# Fitting a nanobody to an acidic helical face

A surface crowded with carboxylates is awkward to bind, because each one that loses its water needs a hydrogen bond or a countercharge in return. This site, on a DUF3077 domain-containing protein from Gammaproteobacteria, mixes aspartates and glutamates with leucines and valines along its helices. A binder has to cover the hydrocarbon while satisfying the acids beside it.

Target sequence: MTKGLPDPPVRATTAASSFSTCESSHPPLFAVRSGVDYEDALVHLSTLLKGAFATNLKALELAKGTCRDLLLSNDHGLDSAKAVVEALLDGVERQQLAGRKVVPGI

Starting nanobody: EVQLVESGGGLVQPGGSLRLSCVGSGRVEGFPFMGWYRQAPGQEPEFLARINLFDKAKYADSVKGRFTISRDLAKSTVYLQMDYLKPEDTAVYYCNALRLSRGEDAWGQGTQVTVSS

Predicted structure:
Amino acid sequence: MTKGLPDPPVRATTAASSFSTCESSHPPLFAVRSGVDYEDALVHLSTLLKGAFATNLKALELAKGTCRDLLLSNDHGLDSAKAVVEALLDGVERQQLAGRKVVPGI
Amino acid sequence: EVQLVESGGGLVQPGGSLRLSCVGSGRVEGFPFMGWYRQAPGQEPEFLARINLFDKAKYADSVKGRFTISRDLAKSTVYLQMDYLKPEDTAVYYCNALRLSRGEDAWGQGTQVTVSS
């Protein structure tokens, strides 16, 4: 059913990025692989952000005083990161689907 | 691959309510967008509602305030609650899941909703 449609625009992918050196105490243990589609990377980042939100909420239940204030500040930062990811995913949809027809399933 | 199955359609009187369900198989939990469309005979498909990975919803103006999209991740299910139904809401309702990086634009087979006296 989609045969004959033009290919979508070229999709951006990740560059390789190594990390986890424990402040240079050893070689990197992990890397972001090159060539991962940016939608996939954003979906994964969304999952990491959901986990961070949940962890921060549980910590807030335990925290008092200055520690609680720091966690509330962190919550605002996480909310901003979530909004950026949402905007980027919306942008991917708009860019990649421009001019495509909606065809409900058969 | 992802498969979607809609249910919950039927015949309802004007002013009534229905809740549609869309059960997904495969890895639908990671799809950045899931939503609902409808199509009446001889008409183009109409967007109704969409939900993202953070459970934020968007609605078409024609159904805003009457329809509510929600999701239960544990059951891999997306819902469309339809209240204050009108004869104009009569159509086949389709669930959709979209993940462009995988070339996945999955649709269910549809469920008929008929609003009539």
């Amino acid at each position: 059913m989609t045969k004959g449609l033009p290919d979508p625009p070229v999709r951006a992918t990740t560059a390789a990025s190594s990390f986890s050196t424990c402040e240079s105490s050893h070689p990197p243990l992990f890397a972001v692989r090159s060539g991962v589609d940016y939608e996939d990377a954003l979906v994964h980042l969304s999952t990491l952000l959901k986990g961070a939100f949940a962890t921060n909420l549980k910590a807030l239940e335990l925290a008092k005083g200055t520690c609680r204030d720091l966690l509330l500040s962190n919550d605002h930062g996480l909310d901003s990161a979530k909004a950026v990811v949402e905007a980027l995913l919306d942008g991917v949809e708009r860019q990649q689907l421009a001019g495509r027809k909606v065809v409900p399933g058969i | 691959e992802v498969q979607l199955v809609e249910s919950g359609g039927g015949l309802v009187q004007p002013g009534g309510s229905l809740r549609l369900s869309c059960v997904g198989s495969g890895r639908v939990e990671g799809f950045p967008f899931m939503g609902w469309y409808r199509q009446a005979p001889g008409q183009e498909p109409e967007f109704l509602a969409r939900i993202n990975l953070f459970d934020k919803a968007k609605y078409a103006d024609s159904v805003k305030g009457r329809f509510t999209i929600s999701r239960d991740l544990a059951k891999s299910t997306v819902y469309l609650q339809m209240d204050y139904l009108k004869p104009e809401d009569t159509a086949v309702y389709y669930c959709n899941a979209l993940r462009l990086s995988r070339g996945e634009d999955a649709w269910g087979q549809g469920t008929q909703v008929t609003v009539s006296s």

Numbering is sequential along each chain and follows no antibody scheme. Every structure and outcome here comes from computation, with nothing measured at the bench. Each design is made from the best one so far, the baseline, and compared with it.

## The charged contacts of CDR2 and CDR3

What K58→V + R102→G does to predicted binding, relative to the starting baseline, is reduce it. Binder K58 forms a salt bridge with target D90, and binder R102 forms another with target D40. Neither replacement can pair with an acid, and the variant cannot be placed reliably on the target. Lost charge pairing is the likely cause, though the two changes cannot be separated.

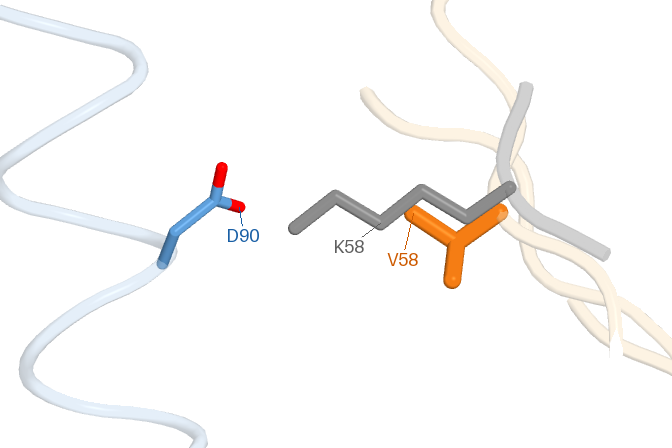
K58→V beside target D90, with the old side chain gray, the new one orange and target residues blue. Each close-up shows one of several predicted models, with close polar atoms joined by dashes; the text counts only contacts that most of the models share.

The S101→R variant loses predicted affinity. In the baseline, the serine sits against target D37 and E39, hydrogen bonding to E39 and D40 and also holding E39 through its backbone. Arginine looks a natural partner for these acids, yet no dependable pose emerges. Its length may be the problem, or its charge near target R11.

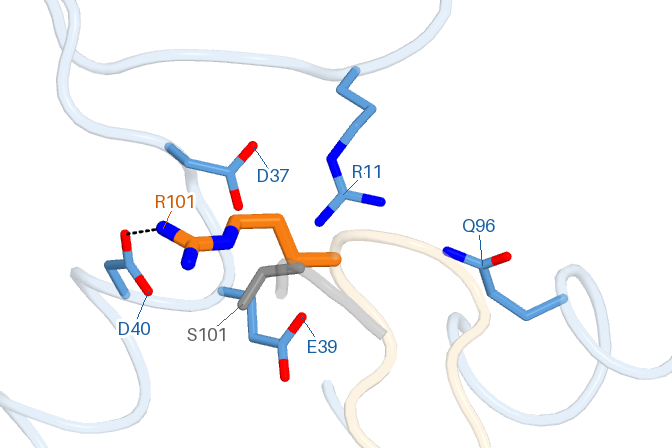
S101→R among target R11, D37, E39, D40 and Q96.

Given K58→Y, the model expects diminished binding. Tyrosine can donate a hydrogen bond but cannot reproduce the lysine's salt bridge to target D90, and the complex becomes uncertain. Since binder R102 is intact this time, replacing K58 is evidently costly by itself.

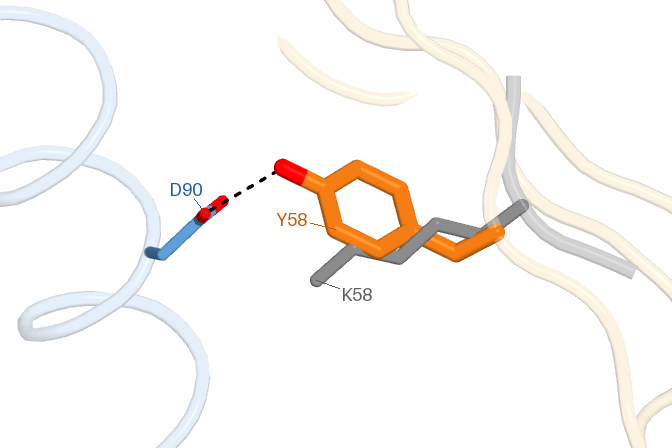
K58→Y next to target D90.

## Nonpolar side chains against the helices

F54→Q in the binder is expected to lower affinity for the target. The phenylalanine lies among target S46, K50, K82 and E86, where long charged side chains offer their carbon stems to a ring. Glutamine puts a polar amide there and yields no trustworthy pose, suggesting that this patch is greasier than its charges imply.

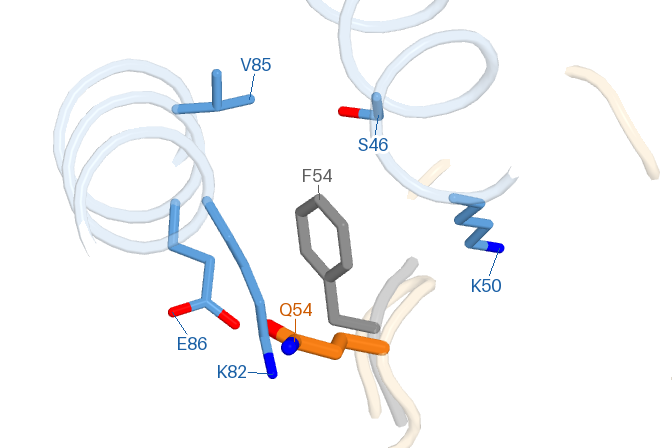
F54→Q, laid onto the earlier design's pose, with target S46, K50, K82, V85 and E86.

The F54→S design is classed as affinity-reducing in the prediction. Serine is too short to span the ring's contacts from target S46 to E86, and again the binder's placement is unresolved. Two polar residues of different sizes now point to a need for nonpolar bulk.

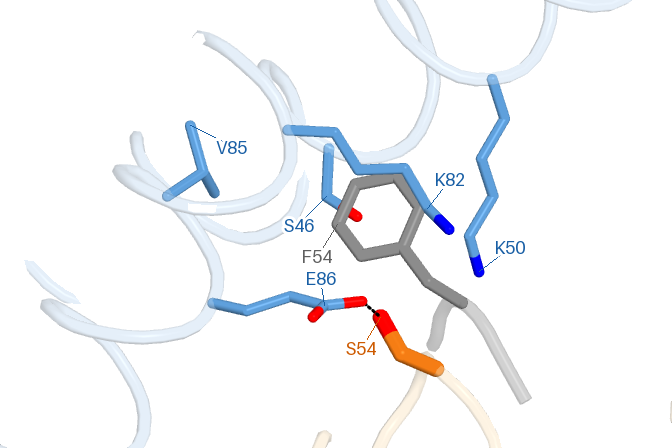
F54→S among target S46, K50, K82, V85 and E86.

If the binder carries L98→F, it is predicted to bind less strongly. This CDR3 leucine rests against target E93. Phenylalanine keeps the hydrophobic character but is larger and more rigid, so crowding is plausible, although there is no reliable structure in which to check.

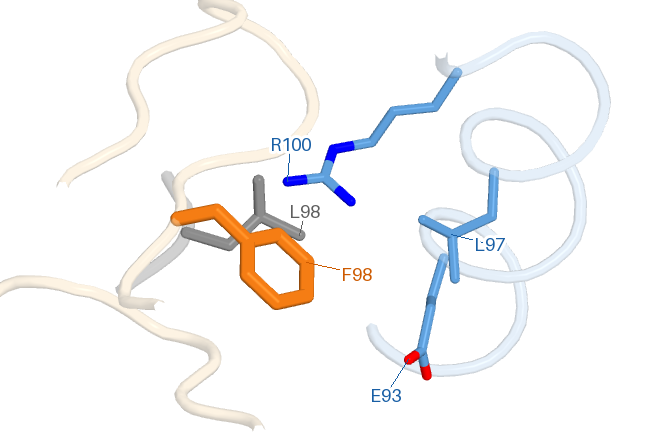
L98→F near target E93, L97 and R100.

The computed effect of L98→F + L100→R is to reduce binding relative to the baseline. Binder L100 touches target Q96 and L97, and its backbone bonds to target E39. With arginine there and phenylalanine at 98, the binder finds no convincing position. L98→F is already unfavorable alone, so we learn only that the arginine does not rescue it.

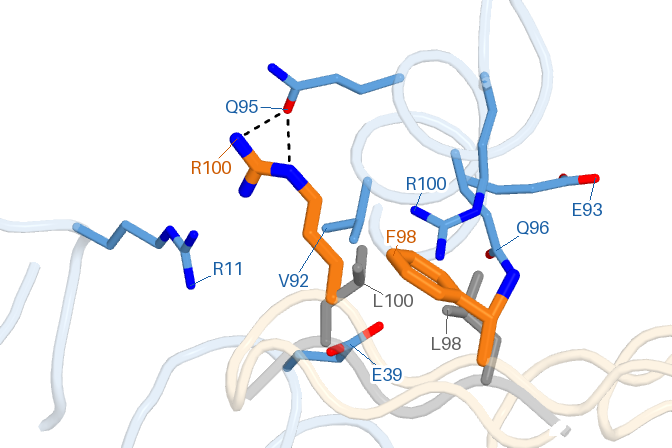
L98→F + L100→R with target R11, E39, V92, E93, Q96 and R100.

## The acidic helix face and its neighbors

The N52→Y variant gains predicted affinity. In CDR2, the asparagine hydrogen bonds to target E86. The tyrosine instead lays its ring along target E86 and D90 and reaches far enough to hydrogen bond with D90 and E93. It probably helps by covering surface while still offering the acids a polar partner.

Nearby, binder F33 picks up target E39 and V92, and binder L53 meets target S46, although binder S101 gives up its side-chain bond to E39. This design becomes the baseline.

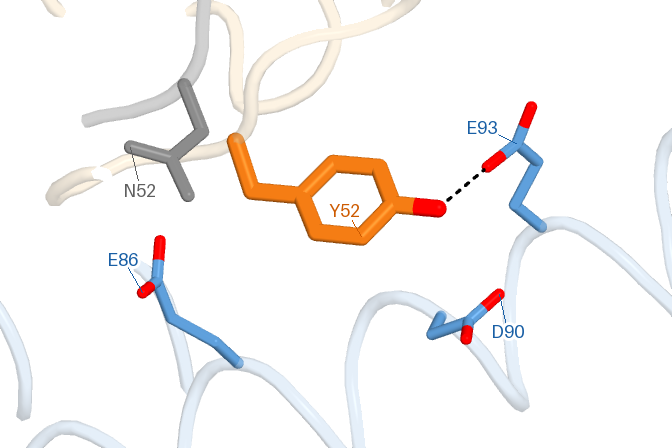
N52→Y alongside target E86, D90 and E93.

With S101→F, the model expects essentially unaltered binding. The backbone bond to target E39 survives, while the serine's bond to target D40 goes. The new residue adds contact with target R11, A12, V92 and Q96, plus a backbone bond to R11. These gains may simply offset the loss, and the baseline keeps serine.

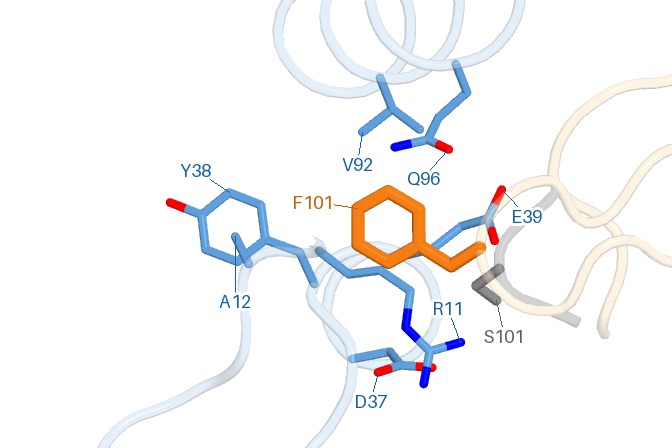
S101→F with target R11, A12, D37, E39, V92 and Q96.

F33→Y + D105→E in the binder is expected to raise affinity. In CDR1, the tyrosine keeps the ring's contacts with target L89 and E93, lets go of E39 and V92, and adds a hydrogen bond to the backbone of L89. In CDR3, D105 has no steady partner, and the longer glutamate only grazes target R100, V102 and V103.

The new hydrogen bond is the more obvious explanation, but neither change is tested alone. Both enter the baseline, joining Y52.

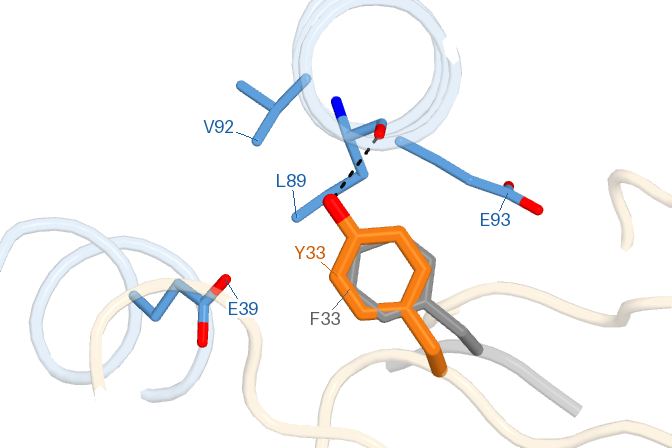
F33→Y with target E39, L89, V92 and E93.

The prediction classes D55→I as strongly affinity-reducing. Either residue bonds to target E86 through its backbone, so the direct contact does not explain so large a drop. Elsewhere, binder L53 loses its backbone bond to target K50, and target R100 gains a hydrogen bond with binder Y37 but comes close to the like-charged binder R50. The aspartate may help shape the CDR2 turn, which a β-branched isoleucine would do poorly. D55 stays.

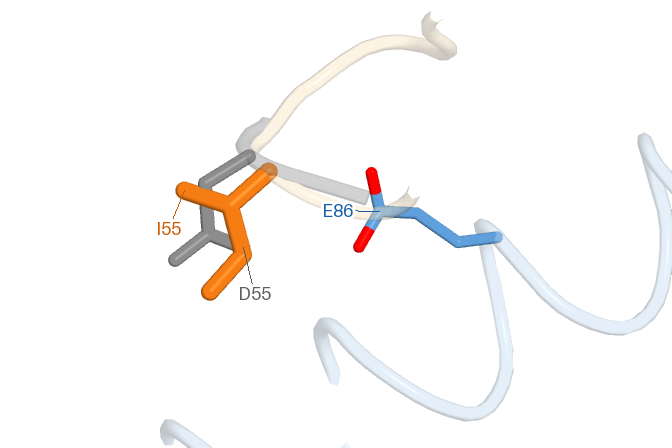
D55→I beside target E86.

## CDR3 and the adjoining loops

With the change L100→T, the binder is predicted to hold the target about as strongly. The baseline leucine contacts target V92, E93, Q96 and L97. Threonine keeps only Q96 of these, but hydrogen bonds to target R11 and E39 and preserves the backbone bond to E39. It looks like an even exchange of packing for polar contacts, and is not carried forward.

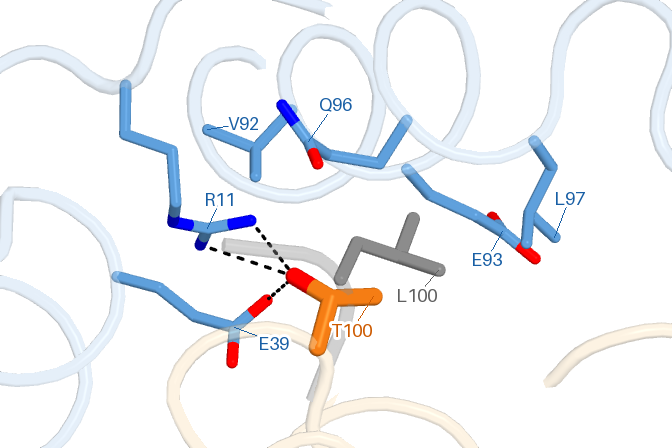
L100→T among target R11, E39, V92, E93, Q96 and L97.

What L100→M does to modelled binding is essentially nothing. Methionine retains target Q96 and L97, drops V92 and E93, and makes the same backbone bond to E39. That main-chain bond may matter more here than the particular side chain. Leucine remains.

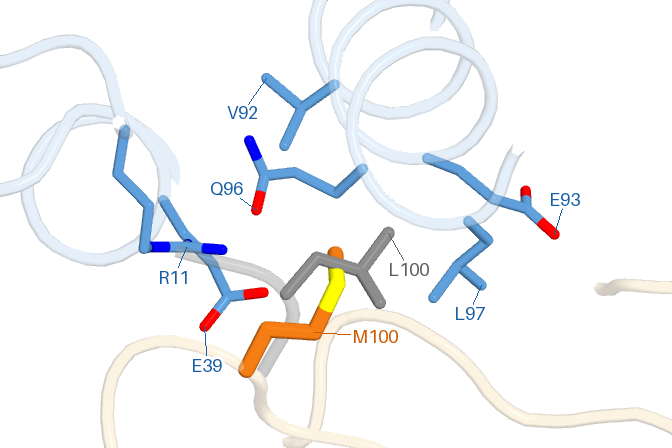
L100→M among target R11, E39, V92, E93, Q96 and L97.

The P32→Y + Y52→L variant loses affinity in the model. Binder P32 nestles against target E39, V43 and L89, whereas tyrosine there leaves L89 and hydrogen bonds to target D40. Leucine at 52 touches only target L89 and cannot make the former hydrogen bonds to D90 and E93.

The pose shifts, and binder Y33 loses its packing against target L89 and E93. Either change could be responsible, and neither is kept.

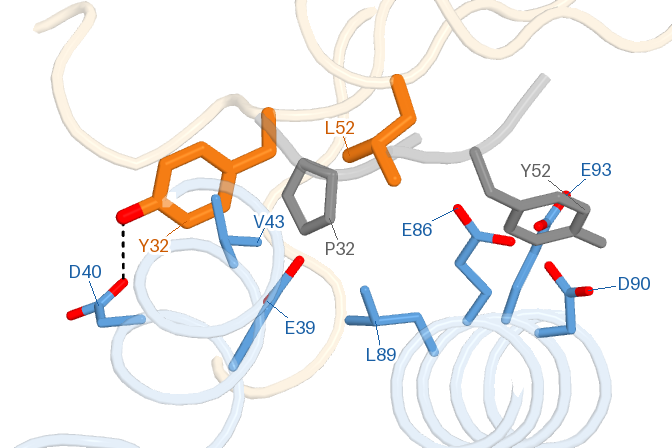
P32→Y + Y52→L with target E39, D40, V43, E86, L89, D90 and E93.

Given L98→V, the model expects improved binding. In the current baseline the leucine only brushes target L97, while the smaller valine settles against it. Binder Y33 and R50 also gain contact with L97, and binder P45 reaches target V102.

A shorter side chain apparently lets the surfaces close up, which fits the earlier loss with bulky phenylalanine. The gain comes even though binder Y52 loses its hydrogen bond to target E93 and binder K56 its salt bridge to target D90. V98 joins the baseline.

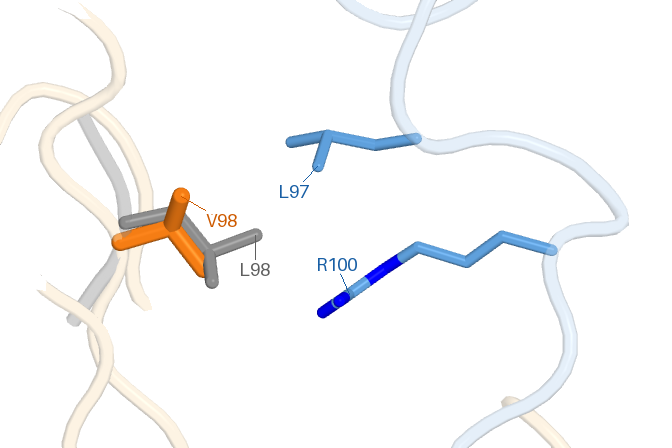
L98→V near target L97 and R100.

P32→N + S101→R is expected to lower affinity sharply. The proline's contacts with target E39, V43 and L89 and the serine's bonds to target E39 and D40 are both at stake, and no credible complex forms. S101→R is unfavorable alone in the starting design, but the asparagine's share of this loss is unknown.

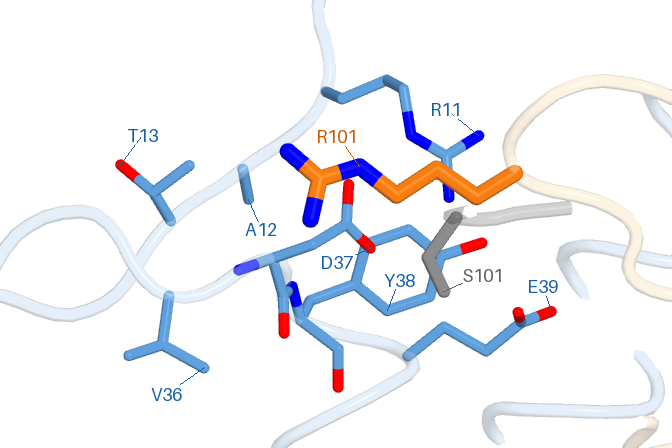
S101→R, laid onto the earlier design's pose, near target R11, A12, T13, D37 and E39.

The L100→V design comes out as affinity-neutral in the prediction. By now the leucine's packing is limited to target Q96. Valine adds target V92 and L97 and keeps the backbone bond to E39, while neighboring binder S101 trades a hydrogen bond with target D40 for one with D37. The position again looks tolerant, and the baseline is unchanged.

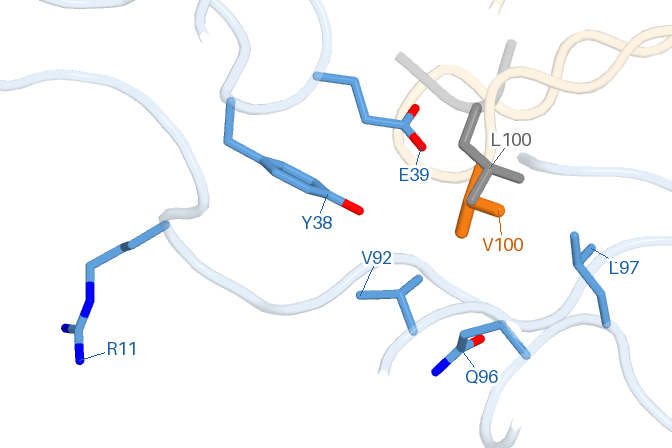
L100→V with target R11, E39, V92, Q96 and L97.

If the binder carries F54→L, it is predicted to bind just as strongly. Leucine keeps the ring's contacts with target S46, K50, K82, V85 and E86, and the backbone bond to E86, missing only L49. Set beside glutamine and serine, tried on an earlier baseline, this suggests that hydrophobic bulk matters more than aromaticity. F54 is retained.

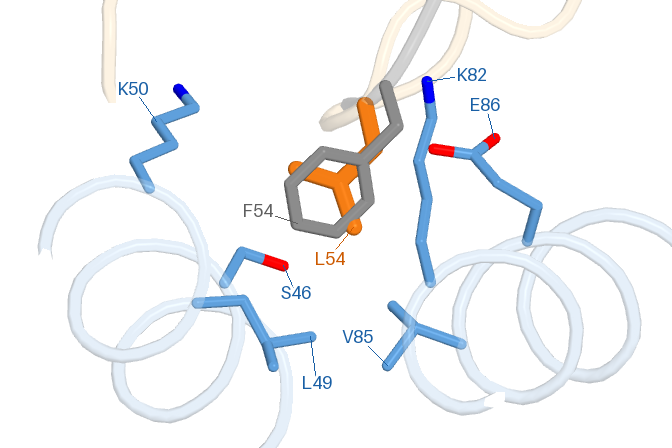
F54→L among target S46, L49, K50, K82, V85 and E86.

What S101→I does to predicted binding is reduce it greatly. Isoleucine keeps the backbone bond to target E39 and adds contact with target R11, V92 and Q96, but has no hydroxyl for E39 and D40. Binder Y33 and R50 also lose their hold on target L97.

The missing hydroxyl is unlikely to be the whole story, since phenylalanine is tolerated on an earlier baseline. Branching next to the backbone may distort the loop, or the present pose may depend more on the serine. The change is dropped.

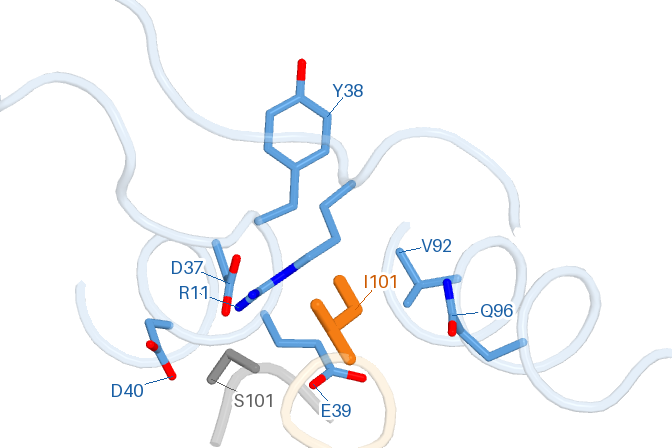
S101→I with target R11, D37, E39, D40, V92 and Q96.

## The whole interface

The best design overall is F33→Y + N52→Y + L98→V + D105→E. Its predicted binding is far better than that of the starting nanobody, although the modelled interface is only moderately certain.

Final sequence: EVQLVESGGGLVQPGGSLRLSCVGSGRVEGFPYMGWYRQAPGQEPEFLARIYLFDKAKYADSVKGRFTISRDLAKSTVYLQMDYLKPEDTAVYYCNAVRLSRGEEAWGQGTQVTVSS

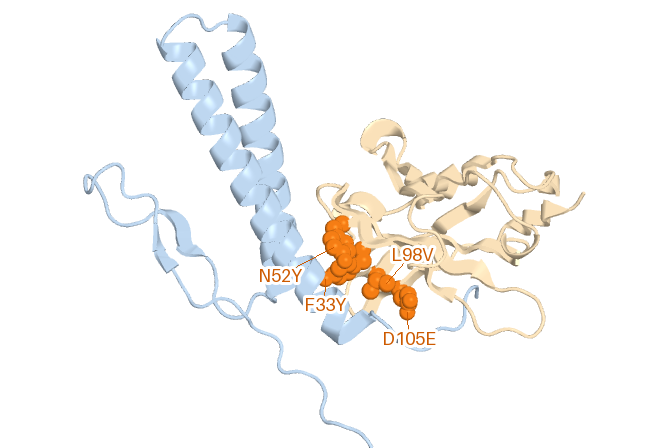
The final complex, with the target pale blue, the binder pale orange and the side chains that differ from the start as orange spheres.

At the center of this site, the predictions favor side chains that both pack and hydrogen bond. Tyrosine at binder position 52 engages target D90 and E93, and tyrosine at 33, favored together with E105, bonds to the backbone of target L89. Binder position 98 does best with a compact valine against target L97, while 54 needs a sizeable hydrophobe such as phenylalanine or leucine.

Around that center, the favored design pairs charges: binder R50 and K58 with target E93, binder R99 and R102 with target D40, and binder E105 with target R100. Backbone bonds tie CDR2 to target E86 and CDR3 to target E39, while framework residues Y37, P45, Y94 and W107 cradle the target's tail from V102 to G105. Binder position 100 accepts leucine, threonine, methionine or valine, and serine is the dependable choice at 101.

The predictions disfavor giving up the binder's K58, polar residues at 54, isoleucine at 55, phenylalanine at 98, and arginine or isoleucine at 101. Even on so acidic a surface, an added positive charge appears to be no substitute for a side chain that fits.